# Recognition of a RelE/ParE family toxin by an antibody Fv

A protein surface that mixes hydrocarbon with charge poses a problem for any binder. Covering the nonpolar groups releases water and favors association, but covering the charges beside them is costly unless they find new partners. This case concerns such a surface on a bacterial RelE/ParE family toxin from a type II toxin-antitoxin system.

Target sequence: MPFTLHYHPAVRVEDLPLIDRKIKDRIRKAIEERLQTAPQDYGVPLRKSLKGYWKLRVGDYRVVFKIVESEVWILGIRHRKSVYMEIGAGM

Starting antibody Fv: VH: EVQLVQSGAEVKKPGSSVKVSCKASGGFFSEDLISWVRQAPGQGLEWMGGIIVVIGTANYAQKFQGRVTITADESTSTAYMELSSLRSEDTAVYYCARENLYYNDGVIWGQGTLVTVSS VL: NFMLTQPHSVSESPGKTVTISCTRSSGGRVISNVYWYQQRPGSAPTTVIYRPSERPSGVPDRFSGSIDSSSNSASLTISGLKTEDEADYYCQSNSIFDDITVFGGGTKLTVL

A model of the two together, with the target as the first chain:
């Protein structure tokens, strides 16, 4: 059963403007093709303070998400070097 | 509660421009997505473009690229849509619509602004 | 870019239930966020559903929205139809990656 995708406002306001168009298209395609159908198969669960969250790797970027019933909430799309700082700080 | 009040009806000649305002009250304007949607007589709703106020850059439907400019002024809580090189087929009611990206309060529509393009 | 297809018109009797479909064109998934607007003649649109199934304050619970990802469609369902429900109904969806919004062509609901 396909999942409903939701995007946290910070993705639209903070994350996406920092990513060039070509990379944004690649990330969008990955989210729509993988996370909408099989988020637990393509995602890697996070541990410790980030337990309950997942990541999807797309090139040098990481898509952080959570799964709630049949919904996938996209919480952040960040470069791999910076992806965990805000989540650890208070997401 | 959020309200959107648009500027009044306008009659324009072909080749001119029109600028419609949309003033928001009762909300957090910087967090809003303001969209511009038009409706020609007897036709459906047609998205023209929109702006996320805090980002400050607008995005446009391909059909209107190059003719439409959407801006927002946070100090007055007012968004603007300017359409240039008007033609008779641009005669329509122009709406602004607003969604706050952080609050779950739905989409609020302005009352509409009739723009008539005639010689 | 994508298109949203709605039936041109639907009709049903007072007290009955009607469903209005909104189907996204192929090429890519996916309907994920869908908004439904009601527009009576001579009036601005008003929102009846946002975020596929949420109702704004003041919208009766006989209005409901759903998504069927297998058919790449959304539906607006109106139960207990009243003559006041006669209006045009539009679906809307967006792509935040491309910053575009698309409206369906609209559906005229007649309550007979």

All structures and binding effects described here are computed, not measured. Heavy- and light-chain residues carry the prefixes H: and L: and are numbered sequentially along each chain; unprefixed residues belong to the target. Each variant is made from the baseline, the best design so far, and compared with it.

## The loops facing the target's N-terminal strand and helix

The first mutation changes L:asparagine 33 to valine in CDR-L1, where the asparagine has no steady target contact. The variant is predicted to underperform the baseline by a wide margin. It yields no reliable model of the complex, and the original contacts do not explain the loss.

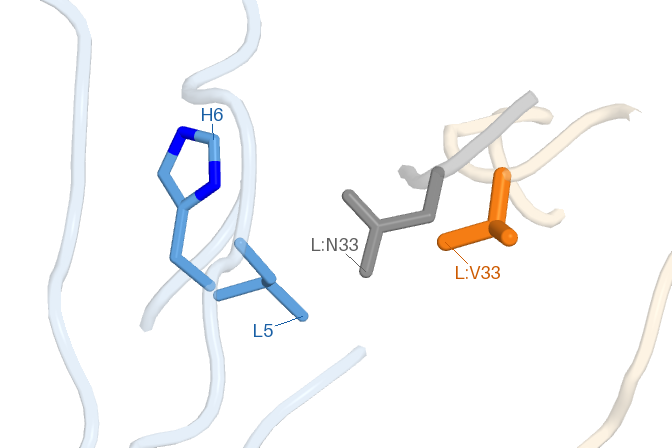
L:asparagine 33 to valine near Leu5 and His6, with the old side chain in gray, the new one in orange and target residues in blue. Each close-up shows one of several predicted models, with close polar atoms joined by dashes; the discussion ignores those that don't recur across predictions.

In CDR-L3, L:isoleucine 96 to valine shortens a side chain that rests against Tyr7, Arg12 and Leu16. The prediction flags this variant as probably looser than the baseline. Its bound arrangement is uncertain, but removing one carbon may leave the packing incomplete.

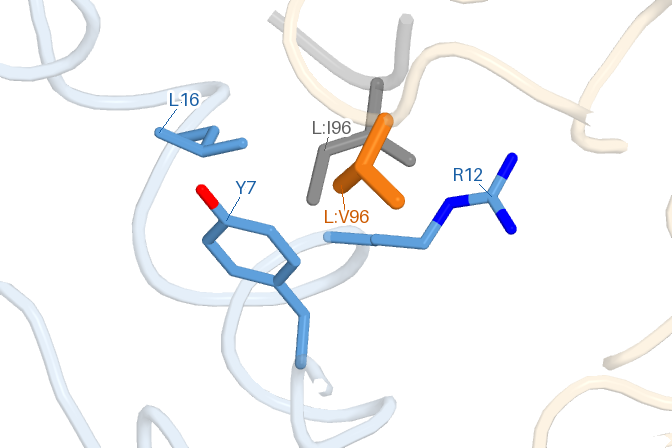
L:isoleucine 96 to valine, with Tyr7, Arg12 and Leu16.

Changing H:tyrosine 102 to tryptophan enlarges the CDR-H3 ring that lies on Pro9. This variant is expected to bind far less avidly than the baseline. No dependable contacts can be assigned to the indole, which may fit poorly where the smaller phenol sits.

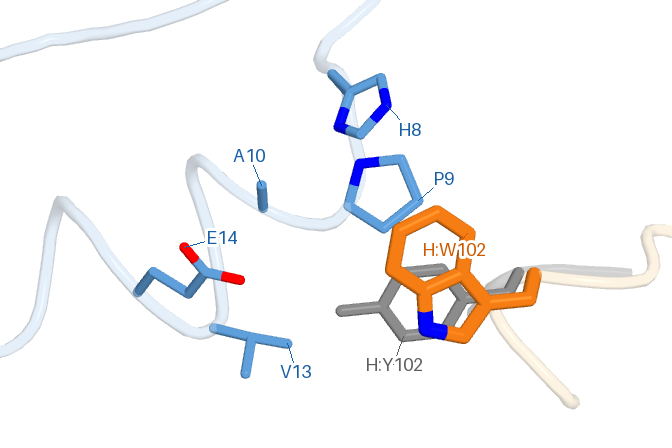
H:tyrosine 102 to tryptophan, overlaid on the baseline pose beside Pro9, Ala10, Val13 and Glu14.

The mutation of L:aspartate 99 to proline replaces a CDR-L3 residue that only grazes Arg12. The computed effect on binding is strongly unfavorable, and the complex is poorly defined. Proline both removes a negative charge near the arginine and restricts the backbone, and either change could be responsible.

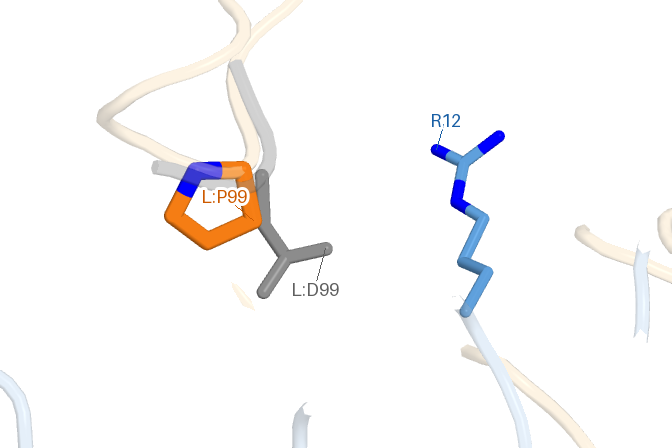
L:aspartate 99 to proline, overlaid on the baseline pose beside Arg12.

In CDR-L1, L:serine 32 to threonine adds a methyl group to a residue in light contact with Thr4 and Leu5. The variant is predicted to fall far short of the baseline. Without a trustworthy structure the cause is uncertain, although the retained hydroxyl suggests that the added branch is the difficulty.

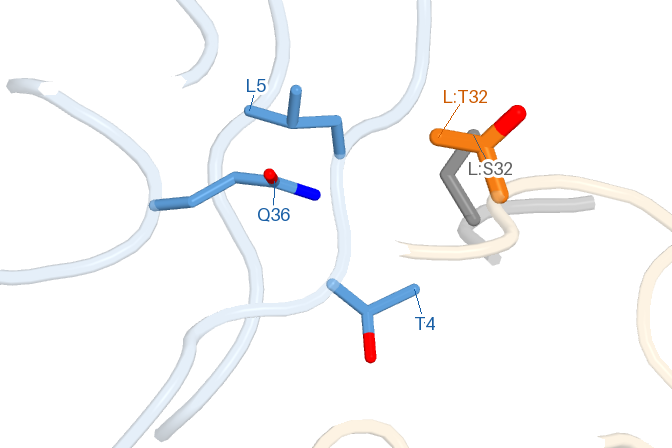
L:serine 32 to threonine, with Thr4, Leu5 and Gln36.

Changing L:asparagine 33 to leucine exchanges the amide, which has no lasting target contact, for a hydrocarbon of similar shape. Modelled binding is probably much looser than the baseline's, and no clear pose emerges. Since valine fares badly too, the polar amide may support the antibody's own loop structure.

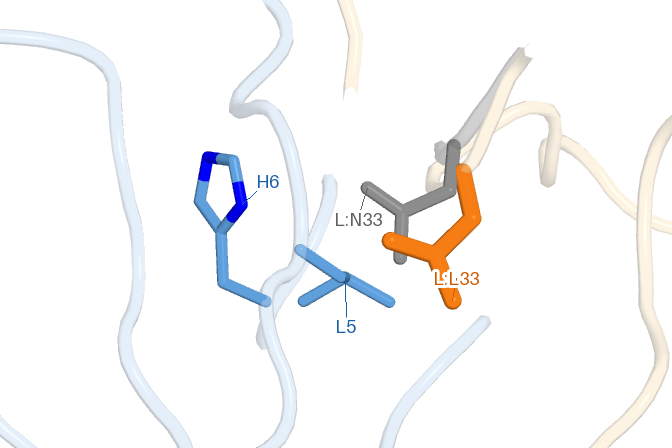
L:asparagine 33 to leucine, with Leu5 and His6.

The mutation of H:tyrosine 102 to phenylalanine keeps the ring that meets Pro9 and removes its hydroxyl. The variant is expected to bind much less avidly than the baseline. Its contacts are unresolved, but phenylalanine and tryptophan both lack the hydroxyl, which suggests a polar role for that group.

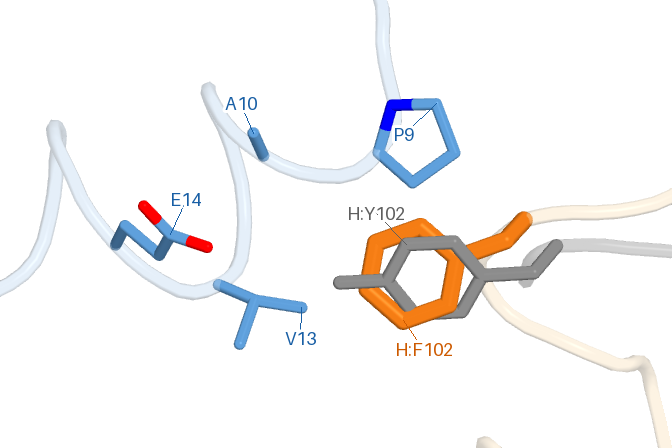
H:tyrosine 102 to phenylalanine, overlaid on the baseline pose beside Pro9, Ala10, Val13 and Glu14.

## The nonpolar surface around Tyr7, Val13 and Leu16

Changing L:isoleucine 96 to tryptophan puts a fused ring system in place of the branched chain touching Tyr7, Arg12 and Leu16. The predicted effect is strongly unfavorable. The variant cannot be placed with confidence, and the indole may be too bulky for this space.

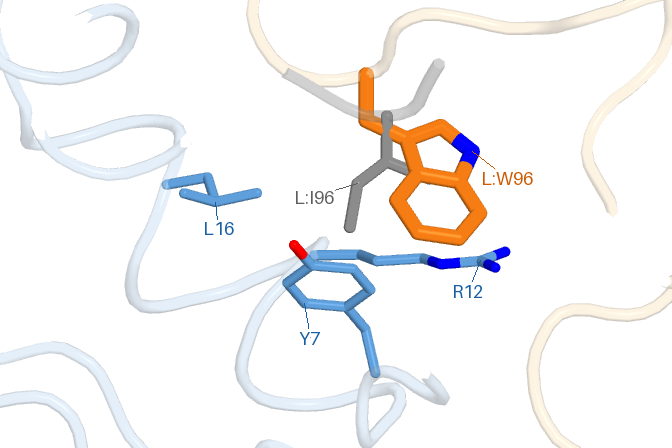
L:isoleucine 96 to tryptophan, with Tyr7, Arg12 and Leu16.

Next along CDR-L3, L:phenylalanine 97 to lysine replaces a ring nestled among Tyr7, Leu16, Lys24, Ile27, Arg28 and Ile77. The variant is predicted to underperform the baseline severely and has no reliable pose. Lysine probably suits neither the nonpolar residues of this pocket nor the positive charges that border it.

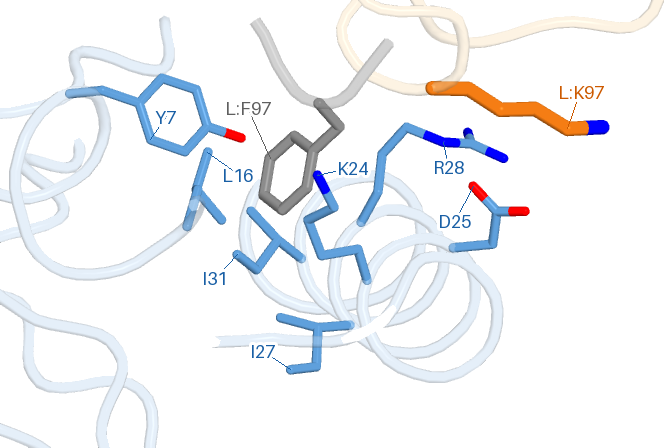
L:phenylalanine 97 to lysine, overlaid on the baseline pose among residues including Tyr7, Leu16, Lys24, Ile27 and Arg28.

In CDR-H2, H:valine 54 to isoleucine lengthens a side chain that just reaches Val13. The calculation marks this variant as probably looser than the baseline. No firm structure results, and so marginal a contact offers little explanation.

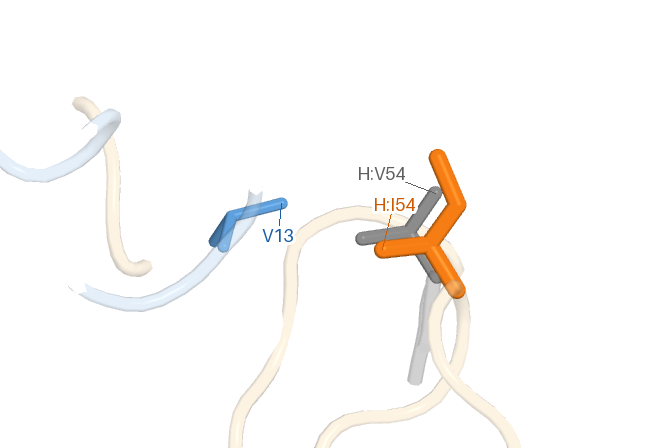
H:valine 54 to isoleucine, with Val13.

Changing L:isoleucine 96 to leucine keeps the volume presented to Tyr7, Arg12 and Leu16 but moves the branch point. The variant is expected to bind far less avidly than the baseline. Although its geometry is uncertain, a difference between isomers implies that shape or backbone preference matters here beyond hydrophobicity.

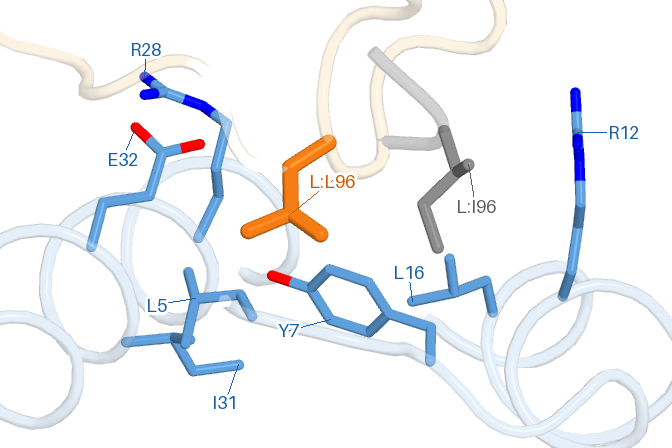
L:isoleucine 96 to leucine, overlaid on the baseline pose among residues including Tyr7, Arg12, Leu16 and Arg28.

## The helical face from Arg28 to Gln36

The mutation of L:valine 30 to tryptophan enlarges a CDR-L1 residue that leans on Gln36. The computed effect on binding is neutral, and the valine stays. The tryptophan variant makes a backbone hydrogen bond to Gln36, and the tolerance of so large a ring suggests open space here.

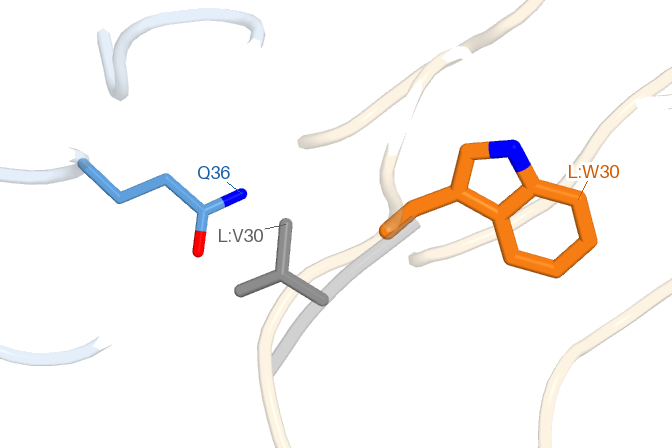
L:valine 30 to tryptophan, with Gln36.

In CDR-L3, L:serine 95 to aspartate adds a charge at a position with no steady target contact. The variant is predicted to outbind the baseline and takes its place. The aspartate has no steady contact either, but H:Leu101 now meets Val13, and L:Arg29 lies against Arg28 despite their like charges. The carboxylate may offset this local positive charge or subtly reposition the loop.

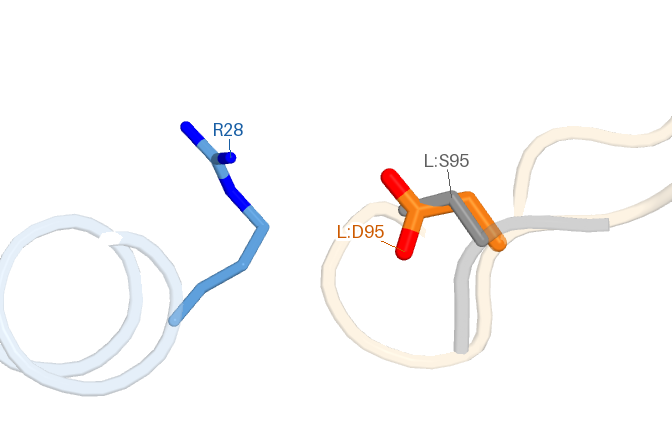
L:serine 95 to aspartate, with Arg28.

Changing L:arginine 29 to glycine removes that CDR-L1 side chain, which both crowds Arg28 and forms a salt bridge with Glu32. Predicted binding is probably indistinguishable from the baseline's, so the arginine is kept. Glycine only brushes those two residues, while L:Val30 reaches Glu32, L:Ile67 meets Thr4, and L:Arg24 approaches Arg28. Lost attraction, altered repulsion and new packing may roughly cancel.

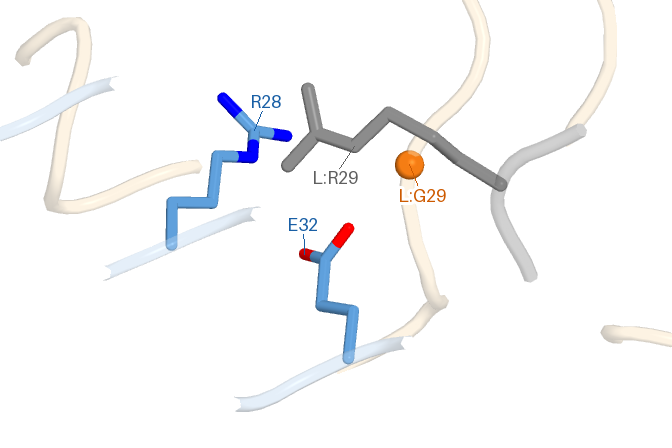
L:arginine 29 to glycine, with Arg28 and Glu32.

## The CDR-L2 and CDR-L3 loops

The mutation of L:proline 52 to aspartate alters a CDR-L2 residue that has no persistent contact with the target. The variant is expected to bind more avidly than the baseline and is carried forward. The aspartate gains no steady partner in this variant, so contacts do not explain the result. A freer backbone or longer-range electrostatic attraction could contribute.

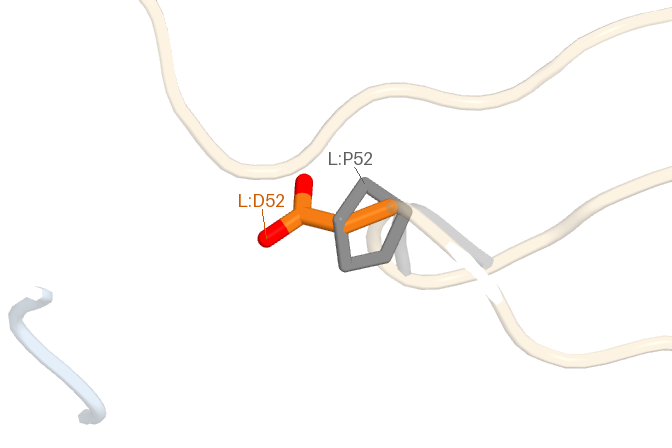
L:proline 52 to aspartate, with no target residue close enough to be drawn.

Changing L:isoleucine 96 to tyrosine brings a phenol to the position that touches Tyr7, Arg12 and Leu16. The predicted effect is neutral, and isoleucine remains. Tyrosine keeps the contacts with Tyr7 and Arg12 but not Leu16. Elsewhere, L:Val30 meets Glu32, L:Ser32 meets Tyr7 and L:Arg24 nears Arg28, while H:Tyr102 leaves Pro9 and the baseline's salt bridges from L:Arg29 to Glu32 and L:Asp99 to Arg12 break. The interface appears to accommodate tyrosine through a rearrangement that valine, leucine and tryptophan may not support.

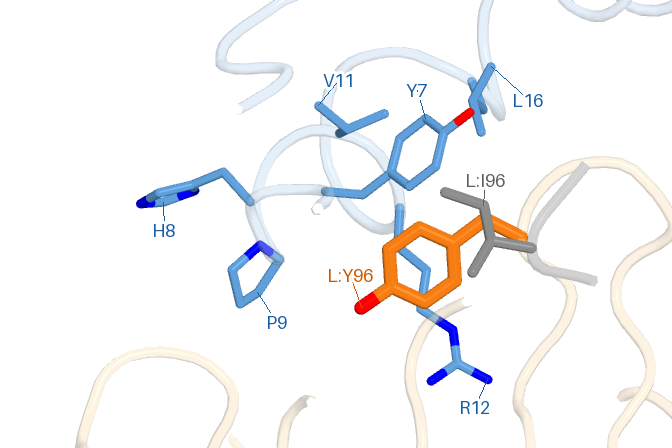
L:isoleucine 96 to tyrosine, with Tyr7, His8, Pro9, Val11, Arg12 and Leu16.

In the same loop, L:asparagine 94 to aspartate converts an amide with no steady target contact into a carboxylate. The variant is predicted to outbind the baseline and replaces it. The aspartate lies against Arg12 and forms a salt bridge with it, as L:Asp99 loses its own. L:Arg29 switches its salt bridge from Glu32 to Asp25, L:Val30 meets Glu32, L:Ser32 meets Tyr7, and H:Tyr102 leaves Pro9. Most of these secondary shifts also occur in the neutral tyrosine variant, so the new ion pairs are the likelier source of the gain.

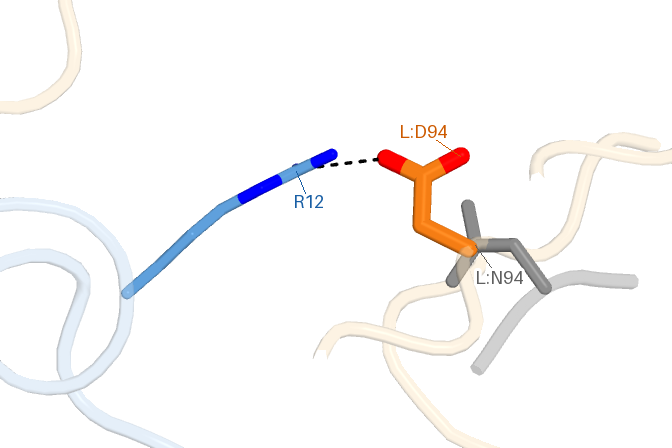
L:asparagine 94 to aspartate, with Arg12.

Changing L:phenylalanine 97 to threonine substitutes a small polar side chain for the ring now surrounded by Tyr7, Leu16, Lys24, Arg28 and Ile77. The prediction flags the variant as probably far looser than the baseline, and gives no dependable pose. Because uncharged threonine fares badly just as lysine does, loss of the ring's packing is the likely common cause.

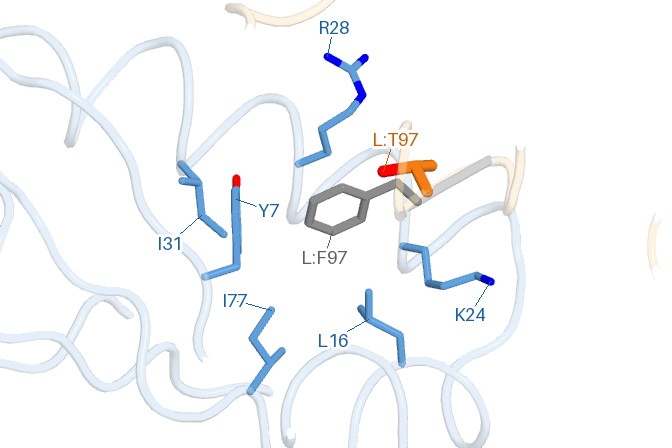
L:phenylalanine 97 to threonine, overlaid on the baseline pose among Tyr7, Leu16, Lys24, Arg28, Ile31 and Ile77.

## The interface as a whole

The best design combines L:serine 95 to aspartate, L:proline 52 to aspartate and L:asparagine 94 to aspartate. Its predicted binding ranks far above that of the starting Fv, and its interface is modelled with confidence.

Final sequence: VH: EVQLVQSGAEVKKPGSSVKVSCKASGGFFSEDLISWVRQAPGQGLEWMGGIIVVIGTANYAQKFQGRVTITADESTSTAYMELSSLRSEDTAVYYCARENLYYNDGVIWGQGTLVTVSS VL: NFMLTQPHSVSESPGKTVTISCTRSSGGRVISNVYWYQQRPGSAPTTVIYRDSERPSGVPDRFSGSIDSSSNSASLTISGLKTEDEADYYCQSDDIFDDITVFGGGTKLTVL

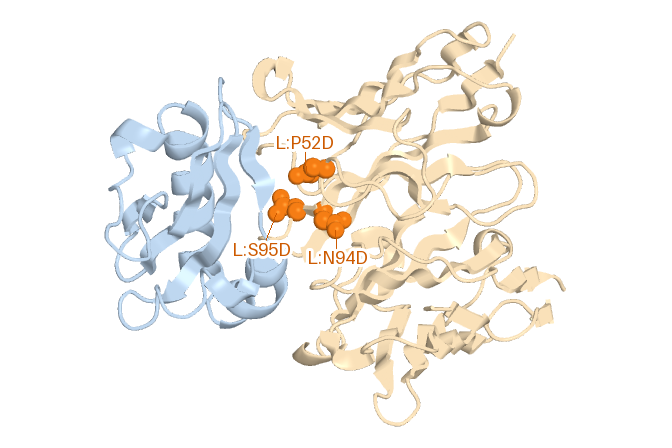
The final complex, with the target in pale blue, the binder in pale orange and side chains that differ from the start as orange spheres.

The predictions favor a closely fitted nonpolar center in CDR-L3. L:Phe97 fills the pocket lined by Tyr7, Leu16 and Ile77, and L:Ile96 covers the adjoining surface, with tyrosine the only tested substitute that matches it. In the heavy chain they favor H:Tyr102, which in the final model rests on Ala10 and hydrogen-bonds to Glu14. H:Ile52, H:Ile55 and H:Leu101 add packing on Arg12, Pro17 and Val13, respectively, though no variant tests them.

Around this center, the predictions favor aspartates in the light chain. L:Asp94 pairs with Arg12, L:Asp52 hydrogen-bonds to His6 in the final model, and L:Asp95 appears to act indirectly. L:Arg29 and L:Val30 each tolerate the one substitution tried.

The changes to avoid, by the same predictions, are lysine or threonine in place of L:Phe97, valine, leucine or tryptophan in place of L:Ile96, and rings without a hydroxyl in place of H:Tyr102. Sparse contact does not make a position free to vary: added bulk at L:Ser32 or H:Val54, aliphatic replacements for L:Asn33 and proline at L:Asp99 are all predicted to weaken binding.